# Side-chain swaps in a minibinder against a TIGR01244 family phosphatase

The binder covers the C-terminal helix of a TIGR01244 family phosphatase from Alphaproteobacteria, along with nearby helices and loops. This surface combines small and hydrophobic residues with exposed backbone groups and several charged side chains.

Target sequence: MSTPVRITDRLSVSTQPSLGEIGSLPKAGFTTLINNRPDGEDAAQPGTAAEAKAAEAAGLAYRHIPVTGPTITADAIHAFGTAIETAPGPVLAHCKGGTRSLTLYVLHEVLSGRMTPEEVVPFGERHGFDLRGALVWLARHAG

Starting design, 83 residues: SSPRERMLNAILVTLAIPGMALRKALKESQRRRRERGEITEEQEDTGPSPDEKAAKRGLEIVDELLEAVQEAQGYDVDKDLNQ

In silico complex, binder last:
Amino acid sequence: MSTPVRITDRLSVSTQPSLGEIGSLPKAGFTTLINNRPDGEDAAQPGTAAEAKAAEAAGLAYRHIPVTGPTITADAIHAFGTAIETAPGPVLAHCKGGTRSLTLYVLHEVLSGRMTPEEVVPFGERHGFDLRGALVWLARHAG
Amino acid sequence: SSPRERMLNAILVTLAIPGMALRKALKESQRRRRERGEITEEQEDTGPSPDEKAAKRGLEIVDELLEAVQEAQGYDVDKDLNQ
């Protein structure tokens, strides 16, 4: 797992954690783990069932909101935003590389009127991410 | 970022804004027609107004331009998002 990248006071994003790393997340101050990675994407990935078990054993709230670029929906964006807003404390969201998790965040911010399309790519660059895929999604699906 | 990357980013922003606006307008027009009882959700594409037809054509153009820009720039959004 990469060092979590802090996005807001309530949200950090990362690459795929191991089950052991999930167990250590409360020591880092996280209350909630969101998994944006579909099961079966890579043979070595833990899968949501194993992640949920590790998170629950550690006392983390756990959500599985799986997406790929083609499968992002308005419902998934809303579920992601709601999960962060209703979490009892800091949230870690992950996929394989962190980009899908951050894409869901910025799409939620744009659809909510808190971020403009012009701000998206510069925002991503400041955090070390390529968010051009968010602009493609907005052009094709937003509204 | 490079001049090419800045151009791609500007093009994507330039396409995202009209795509969002056209889709919002289409959904609002269809919502108003449903409230007046002129269509149901199953029939929302039957008998669209001239403005709705223009909005749908605009969205098709946006989609075609997005595909062309991604191909010309060697950018595959689905591949990049899965990293």
């Amino acid at each position: 797992m990469s060092t979590p990248v802090r996005i807001t006071d309530r949200l950090s994003v990362s690459t795929q954690p191991s089950l052991g790393e999930i167990g250590s997340l409360p020591k880092a101050g996280f209350t909630t783990l969101i998994n944006n990675r579909p099961d079966g994407e890579d043979a070595a990935q833990p899968g949501t069932a194993a992640e949920a078990k590790a998170a629950e054993a550690a006392g983390l709230a756990y959500r599985h909101i799986p997406v790929t670029g083609p499968t992002i929906t308005a419902d998934a964006i809303h579920a992601f935003g709601t999960a962060i807003e209703t979490a009892p404390g800091p949230v870690l969201a992950h996929c394989k590389g962190g980009t899908r998790s951050l894409t869901l965040y910025v799409l939620h911010e744009v659809l909510s009127g808190r971020m403009t399309p012009e701000e998206v790519v510069p925002f991503g660059e400041r955090h070390g991410f390529d968010l051009r895929g968010a602009l493609v999604w907005l052009a094709r699906h937003a509204g | 970022s490079s001049p090419r990357e800045r151009m791609l980013n500007a093009i994507l922003v330039t396409l995202a804004i009209p795509g969002m606006a056209l889709r919002k307008a289409l959904k609002e027009s269809q919502r108003r027609r449903r409230e007046r009882g002129e269509i149901t959700e199953e029939q929302e594409d039957t008998g669209p107004s001239p403005d709705e037809k223009a909005a749908k054509r605009g969205l098709e153009i946006v989609d075609e331009l997005l595909e062309a820009v991604q191909e010309a720039q060697g950018y595959d959004v689905d591949k990049d998002l899965n990293q």

Binder helices 1 and 3 lie against the target's final stretch, from Arg132 to Gly143, and helix 1 also reaches Pro117 and Glu118. Helix 4 and the binder's tail extend toward target Gly69, Pro70 and Arg100. All structures here are computed, and each effect on binding is inferred from those models rather than measured. Each round applies one or two swaps to the best design so far and is compared with it.

## Round 1: R23Y and L81V

With R23Y in helix 1 and L81V in helix 4, predicted binding is far weaker. Binder Arg23 originally hydrogen-bonds to the backbone of target Arg140 and Ala142, while binder Leu81 rests against target Gly69 and Thr103. Tyrosine lacks arginine's charge and multiple hydrogen-bond donors, and valine has less reach than leucine. The variant cannot be placed reliably on the target, so neither swap can be singled out. Both are dropped.

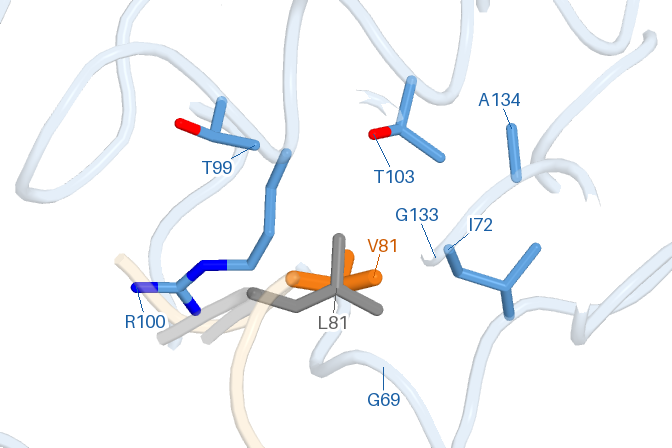
L81V near target Gly69, Thr99, Arg100 and Thr103, with the old side chain in gray, the new one in orange and target residues in blue. Only one of the repeated predictions is pictured each time, with dashes for its possible hydrogen bonds; the discussion ignores those that don't recur across predictions.

## Round 2: G19A

G19A, in helix 1, makes predicted binding far stronger. Binder Gly19 only grazes target Ala139 and Ala142, whereas the new methyl group sits against Ala139. Alanine probably fills a small gap, and it also favors a helix more than glycine does.

Elsewhere, binder Leu81 gains contact with target Thr99, and binder Asn82 takes over its backbone hydrogen bond to target Arg100. An unfavorable approach between binder Asp80 and target Asp130 disappears, as does the salt bridge from binder Glu67 to target Arg140. G19A is carried forward.

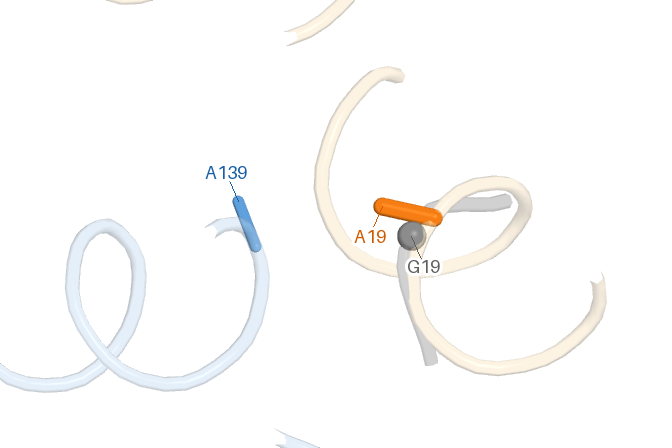
G19A beside target Ala139.

## Round 3: L66D and Q70E

Two swaps in helix 3, L66D and Q70E, give much weaker predicted binding. Beforehand, binder Leu66 lies against target Val136, Ala139 and Arg140, and binder Gln70 also touches Val136. The variant has no dependable modelled placement. Putting carboxylates over a largely nonpolar patch is plausibly costly, even near an arginine, though their separate effects are unknown. The pair is discarded.

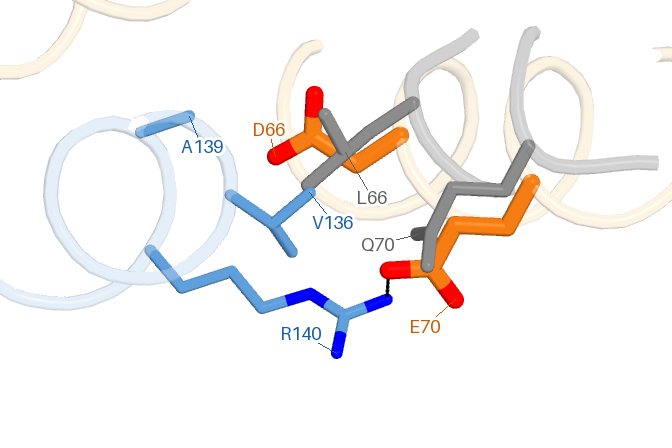
L66D and Q70E with target Val136, Ala139 and Arg140.

## Round 4: L12E

Predicted binding is far weaker after L12E in helix 1. Binder Leu12 nestles against target Arg132 and Leu135, but glutamate makes only glancing contact there and forms no salt bridge with the arginine. Binder Leu66 also loses target Val136 and Ala139, and the like charges of binder Asp80 and target Asp130 draw close again. The site appears to need a nonpolar side chain, and Leu12 stays.

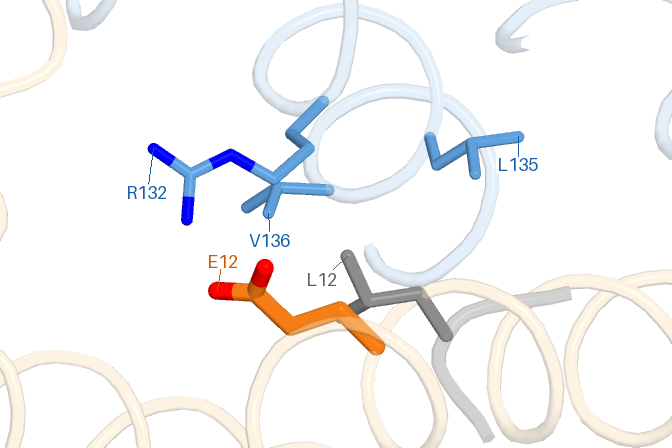
L12E among target Arg132, Leu135 and Val136.

## Round 5: N82A

N82A, in the binder's tail, weakens predicted binding. Asparagine touches target Thr68 and Arg100 and hydrogen-bonds to the backbone of target Gly69. Alanine retains only the bond from its own backbone to Arg100. Removing the side-chain contacts with nothing comparable in their place probably explains the loss. Asn82 is retained.

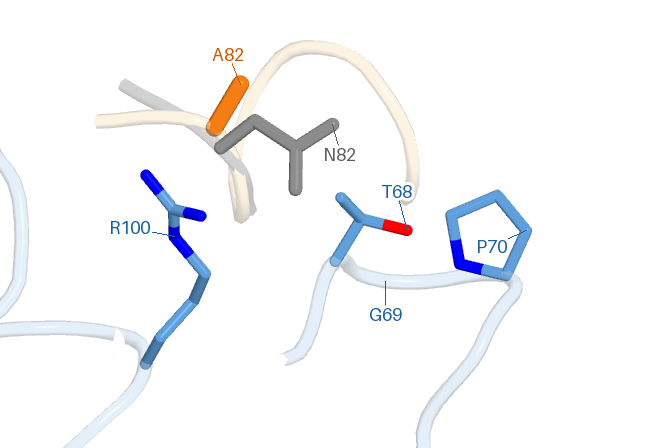
N82A near target Thr68, Gly69, Pro70 and Arg100.

## Round 6: K24R

The helix 1 swap K24R leaves predicted binding about the same. Lysine and arginine both touch Gly143, the target's last residue, and no other contact changes. Either long, positive side chain seems to suit this edge of the interface. The swap is not kept.

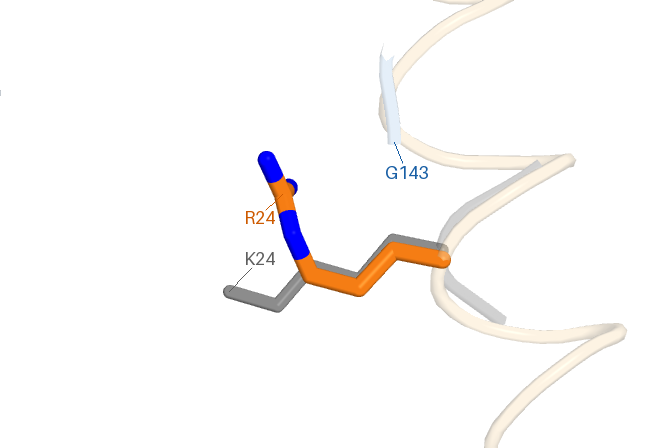
K24R next to target Gly143.

## Round 7: L81F

L81F in helix 4 yields weaker predicted binding. Leucine fits among target Gly69, Thr99, Arg100 and Thr103. Phenylalanine gives up Thr99 but reaches Ile72 and Gly133, and its backbone hydrogen-bonds to Arg100. Meanwhile, binder Val77 shifts from target Gly133 to Gly69, binder Asn82 loses target Thr68, and binder Leu66 loses target Val136. The rigid ring may unsettle its neighbors enough to outweigh its new contacts and a restored salt bridge from binder Glu67 to target Arg140. Leucine remains.

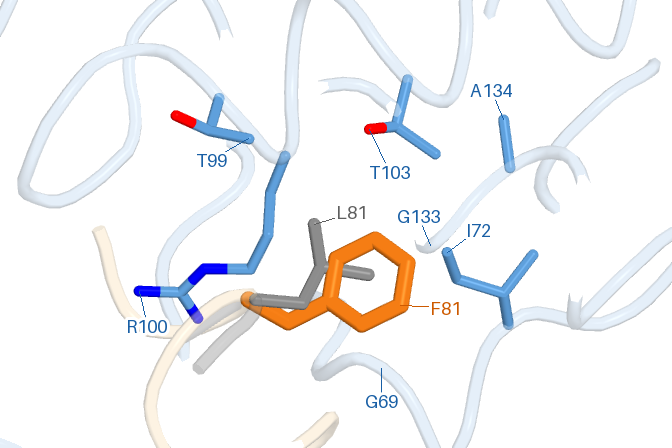
L81F surrounded by target Gly69, Ile72, Thr99, Arg100, Thr103 and Gly133.

## Round 8: P18V

With P18V in helix 1, predicted binding is stronger. Neither residue makes lasting contact with the target. Target Arg140 exchanges its salt bridge with binder Asp63 for one with binder Asp78, and binder Asn9 loses target Arg132, but these shifts do not clearly explain the gain. Proline cannot donate a backbone hydrogen bond, so replacing it may make the helix more regular. P18V joins G19A in the best design so far.

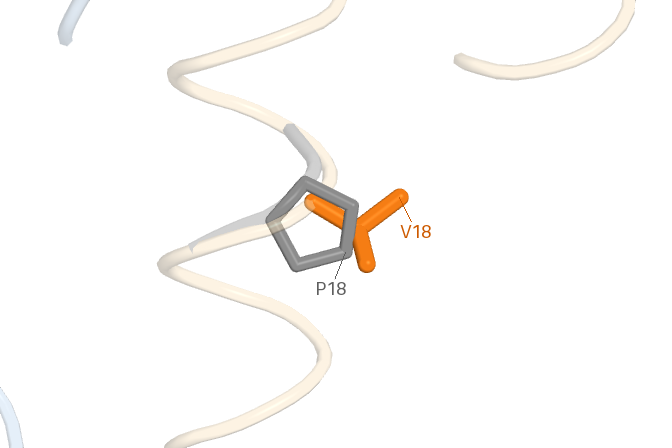
P18V, with no target residue close enough to be drawn.

## Round 9: K27I and L81F

Combining K27I in helix 1 with L81F in helix 4 makes predicted binding weaker. Isoleucine still touches target Gly143 but cannot form lysine's hydrogen bond to its backbone. Phenylalanine again reaches target Ile72 and Gly133, this time losing both Thr99 and Arg100, and binder Asp78 parts from target Pro70 and Arg140. Since L81F alone weakened predicted binding in round 7, the cost of K27I is unresolved. Neither is adopted.

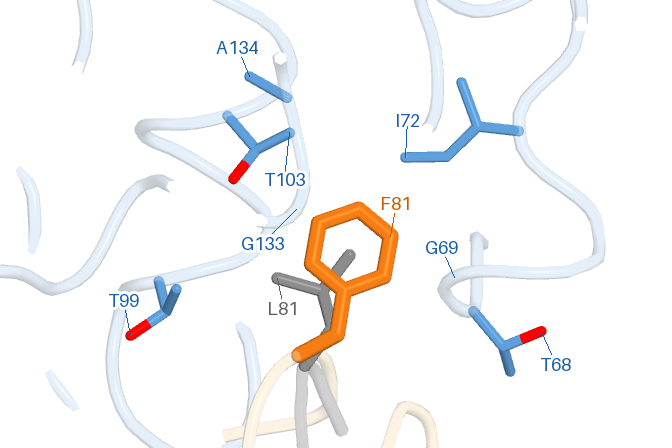
L81F near target Gly69, Ile72, Thr99, Thr103 and Gly133.

## Round 10: L81S

Predicted binding is weaker when helix 4 carries L81S. Of leucine's target partners, serine keeps Arg100 and loses Gly69, Thr99 and Thr103. Binder Val77 also comes away from target Gly133 and Val136. A small polar residue probably leaves this site underfilled. Together with the phenylalanine result, this suggests that leucine's size and shape both matter, and it stays in place.

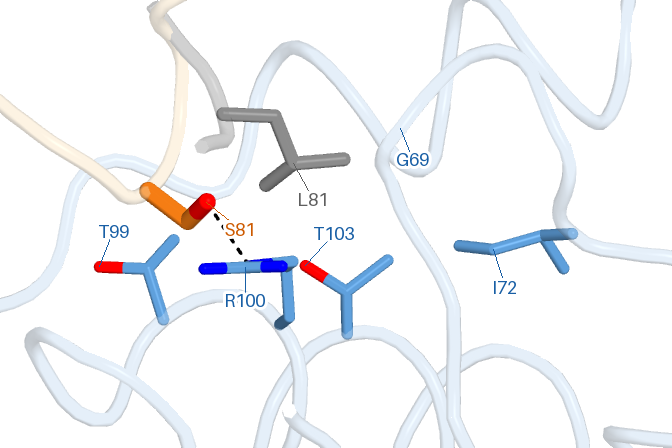
L81S with target Gly69, Ile72, Thr99, Arg100 and Thr103.

## Round 11: Q70M

Q70M in helix 3 has little effect on predicted binding. Methionine, like glutamine, lies against target Val136. Binder Gln73 gains contact with target Arg132, binder Val77 moves from target Gly133 to Gly69, and the salt bridge to target Arg140 returns from binder Asp78 to Asp63. These exchanges appear to balance, suggesting that either long, uncharged side chain serves here. The best design so far is unchanged.

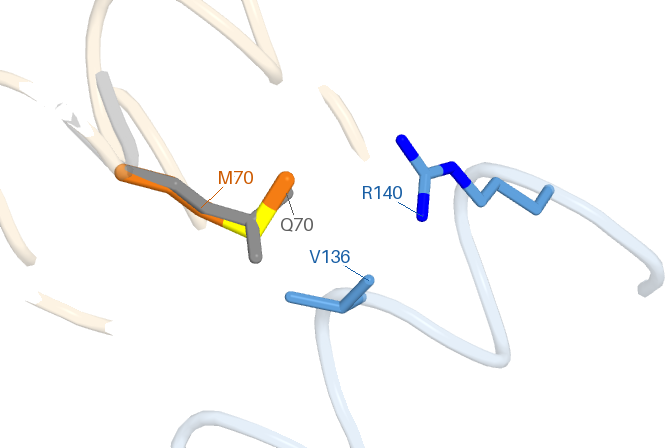
Q70M beside target Val136 and Arg140.

## Round 12: L66E and V77W

L66E in helix 3 and V77W in helix 4 together weaken predicted binding. Glutamate keeps leucine's contact with target Val136 and forms a salt bridge to Arg140, but loses Ala139. Tryptophan extends beyond valine's target partners, Gly133 and Val136, to Gly69, Pro70, Trp137 and Arg140. Binder Asp78 loses its own bridge to Arg140.

The broader contact may be offset by a partly buried charge, crowding from the large ring, or both. The pair is set aside.

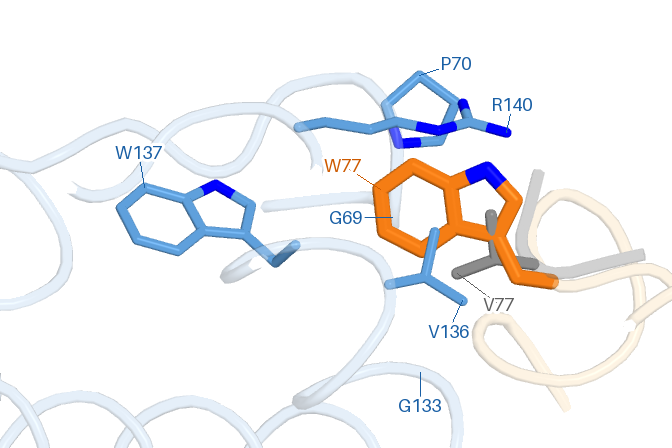
V77W among target Gly69, Pro70, Gly133, Val136, Trp137 and Arg140.

## Round 13: R23Y

On its own, R23Y in helix 1 gives weaker predicted binding. Binder Arg23 hydrogen-bonds to the backbone of target Leu138, Ala139, Arg140 and Ala142, whereas tyrosine merely touches Ala142. Binder Lys27 also loses its hydrogen bond to target Gly143. The end of a helix exposes carbonyl oxygens that suit a positive donor, so arginine probably acts as a cap that tyrosine cannot reproduce. Arg23 is kept.

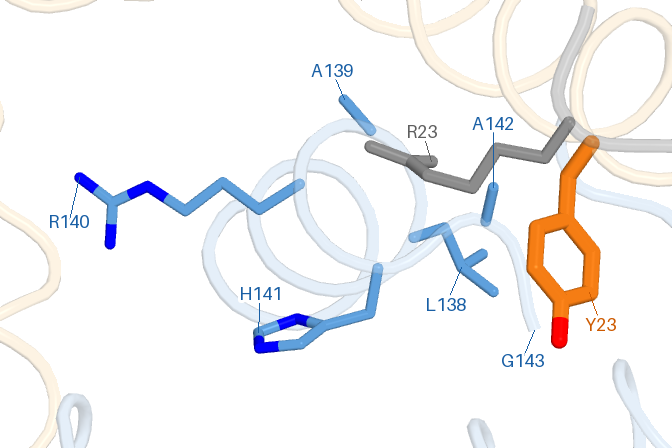
R23Y beside the target segment from Leu138 to Gly143.

## Round 14: V13K and A19W

Predicted binding becomes much weaker with V13K and A19W, both in helix 1. Binder Val13 ordinarily sits against target Pro117, Glu118 and Leu135, and binder Ala19 against target Ala139. The modelling finds no trustworthy arrangement for the variant. Tryptophan may be too bulky for a gap that suits a methyl group, and lysine may fit poorly in a mostly nonpolar site despite Glu118. Their effects cannot be separated, and both are dropped.

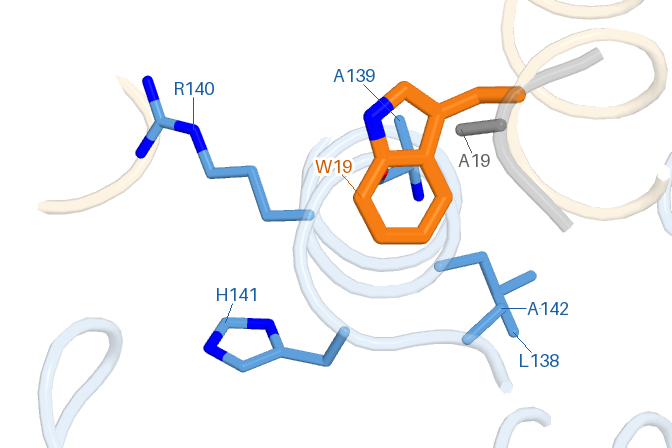
A19W near target Leu138, Ala139, Arg140, His141 and Ala142.

## Round 15: G47M and Q70M

Pairing G47M, in a binder loop, with Q70M in helix 3 makes predicted binding stronger. Position 47 has no persistent target contact as either residue. Met70 takes glutamine's place against target Val136, and the surrounding changes repeat those of round 11.

Q70M alone made little difference to this same design, which points to G47M, either by itself or in combination. The contacts do not explain the gain, although replacing glycine could restrain the loop. Both swaps are carried forward.

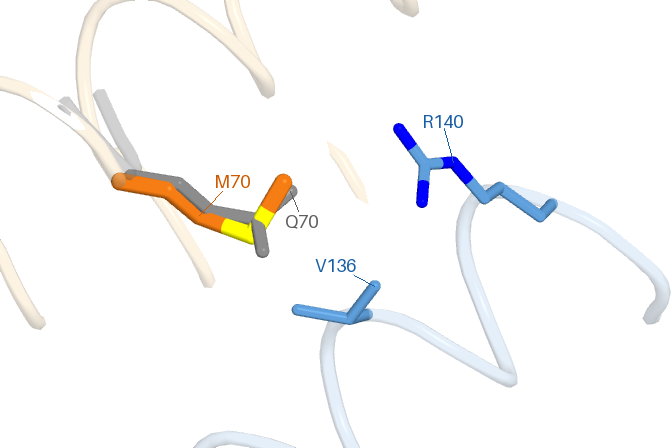
Q70M with target Val136 and Arg140.

## Round 16: V77M

V77M, in helix 4, leaves predicted binding essentially level. Methionine preserves valine's contacts with target Gly69 and Val136 and adds Gly133. The site seems to accommodate a longer, flexible hydrophobic chain without rewarding it. The design keeps Val77.

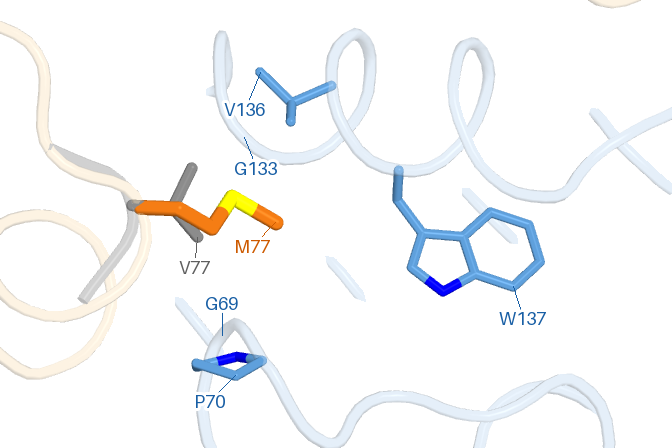
V77M near target Gly69, Pro70, Gly133, Val136 and Trp137.

## Round 17: K27R and L66M

Predicted binding hardly changes with K27R in helix 1 and L66M in helix 3. Arginine preserves lysine's hydrogen bond to the backbone of target Gly143, though it no longer lies as closely against that residue. Methionine covers target Val136 and Ala139 as leucine does, but loses Arg140. Each swap conserves the original chemistry, which probably explains the tolerance. Neither is taken forward.

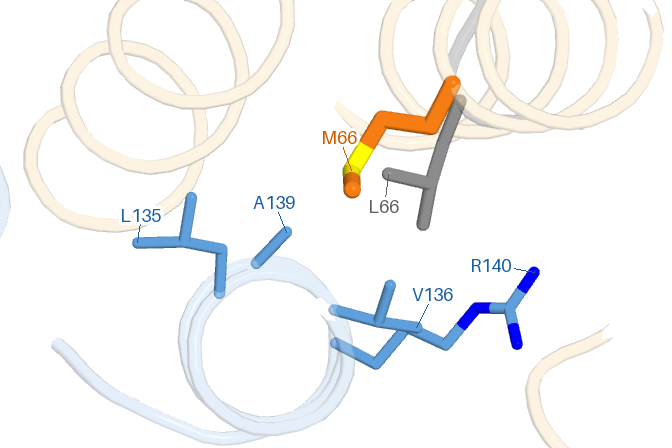
L66M alongside target Leu135, Val136, Ala139 and Arg140.

## Round 18: N82M and Q83H

The tail swaps N82M and Q83H produce about the same predicted binding. Methionine gives up asparagine's side-chain contacts with target Thr68, Gly69 and Arg100, but keeps the backbone bond to Arg100 and reaches Glu41. His83 extends glutamine's backbone hydrogen bonding from target Gly97 to Gly98 and Thr99 as well. These gains may supply the compensation that N82A lacked. The pair is not kept.

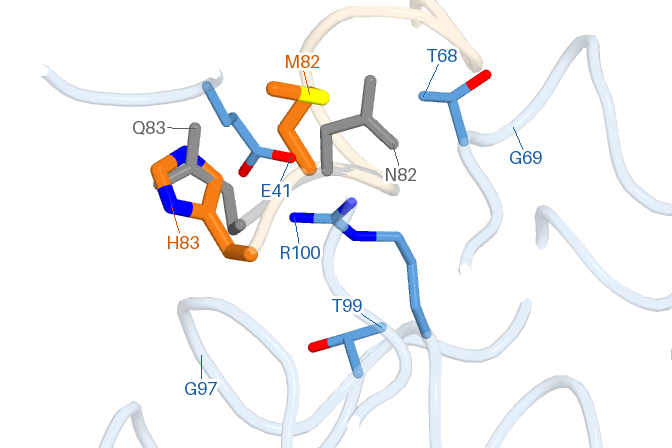
N82M and Q83H near target Glu41, Thr68, Gly69, Gly97, Thr99 and Arg100.

## The resulting design

The best design overall comes from round 15 and carries P18V, G19A, G47M and Q70M. Its interface is modelled with confidence, and its predicted binding is far stronger than that of the starting design.

Final sequence: SSPRERMLNAILVTLAIVAMALRKALKESQRRRRERGEITEEQEDTMPSPDEKAAKRGLEIVDELLEAVMEAQGYDVDKDLNQ

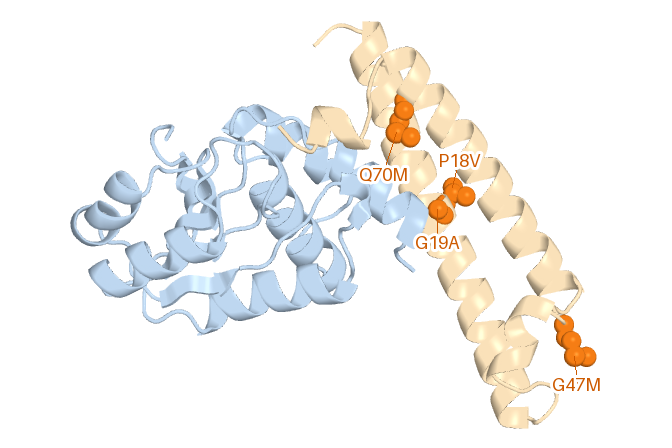
The final complex, with the target in pale blue, the binder in pale orange and side chains that differ from the start as orange spheres.

## What this target wants from a binder

The predictions favor close nonpolar contact along the target's last helix. Binder Leu12 and Val13 cover target Leu135, a small Ala19 meets target Ala139, and leucine or methionine at binder position 66 spans target Val136 and Ala139. Beside Val136, binder position 70 accepts glutamine or methionine, and position 77 accepts valine or methionine.

At the target's C-terminus, the models favor positive donors: arginine at binder position 23, with lysine or arginine at 24 and 27. Acidic binder residues such as Asp63 and Glu67 pair with target Arg140, although its partner varies. At the other end of the site, leucine suits binder position 81, and the tail is best left with contacts like those of Asn82. Replacing Pro18 and Gly47, which lie off the interface, also appears helpful, the latter tested only alongside Q70M.

The predictions argue against glutamate at binder position 12, tyrosine at 23, phenylalanine or serine at 81, and alanine at 82. Acids at 66 or 70, lysine at 13, isoleucine at 27, valine at 81 and tryptophan at 19 or 77 also warrant caution, though each is seen only in a pair of swaps.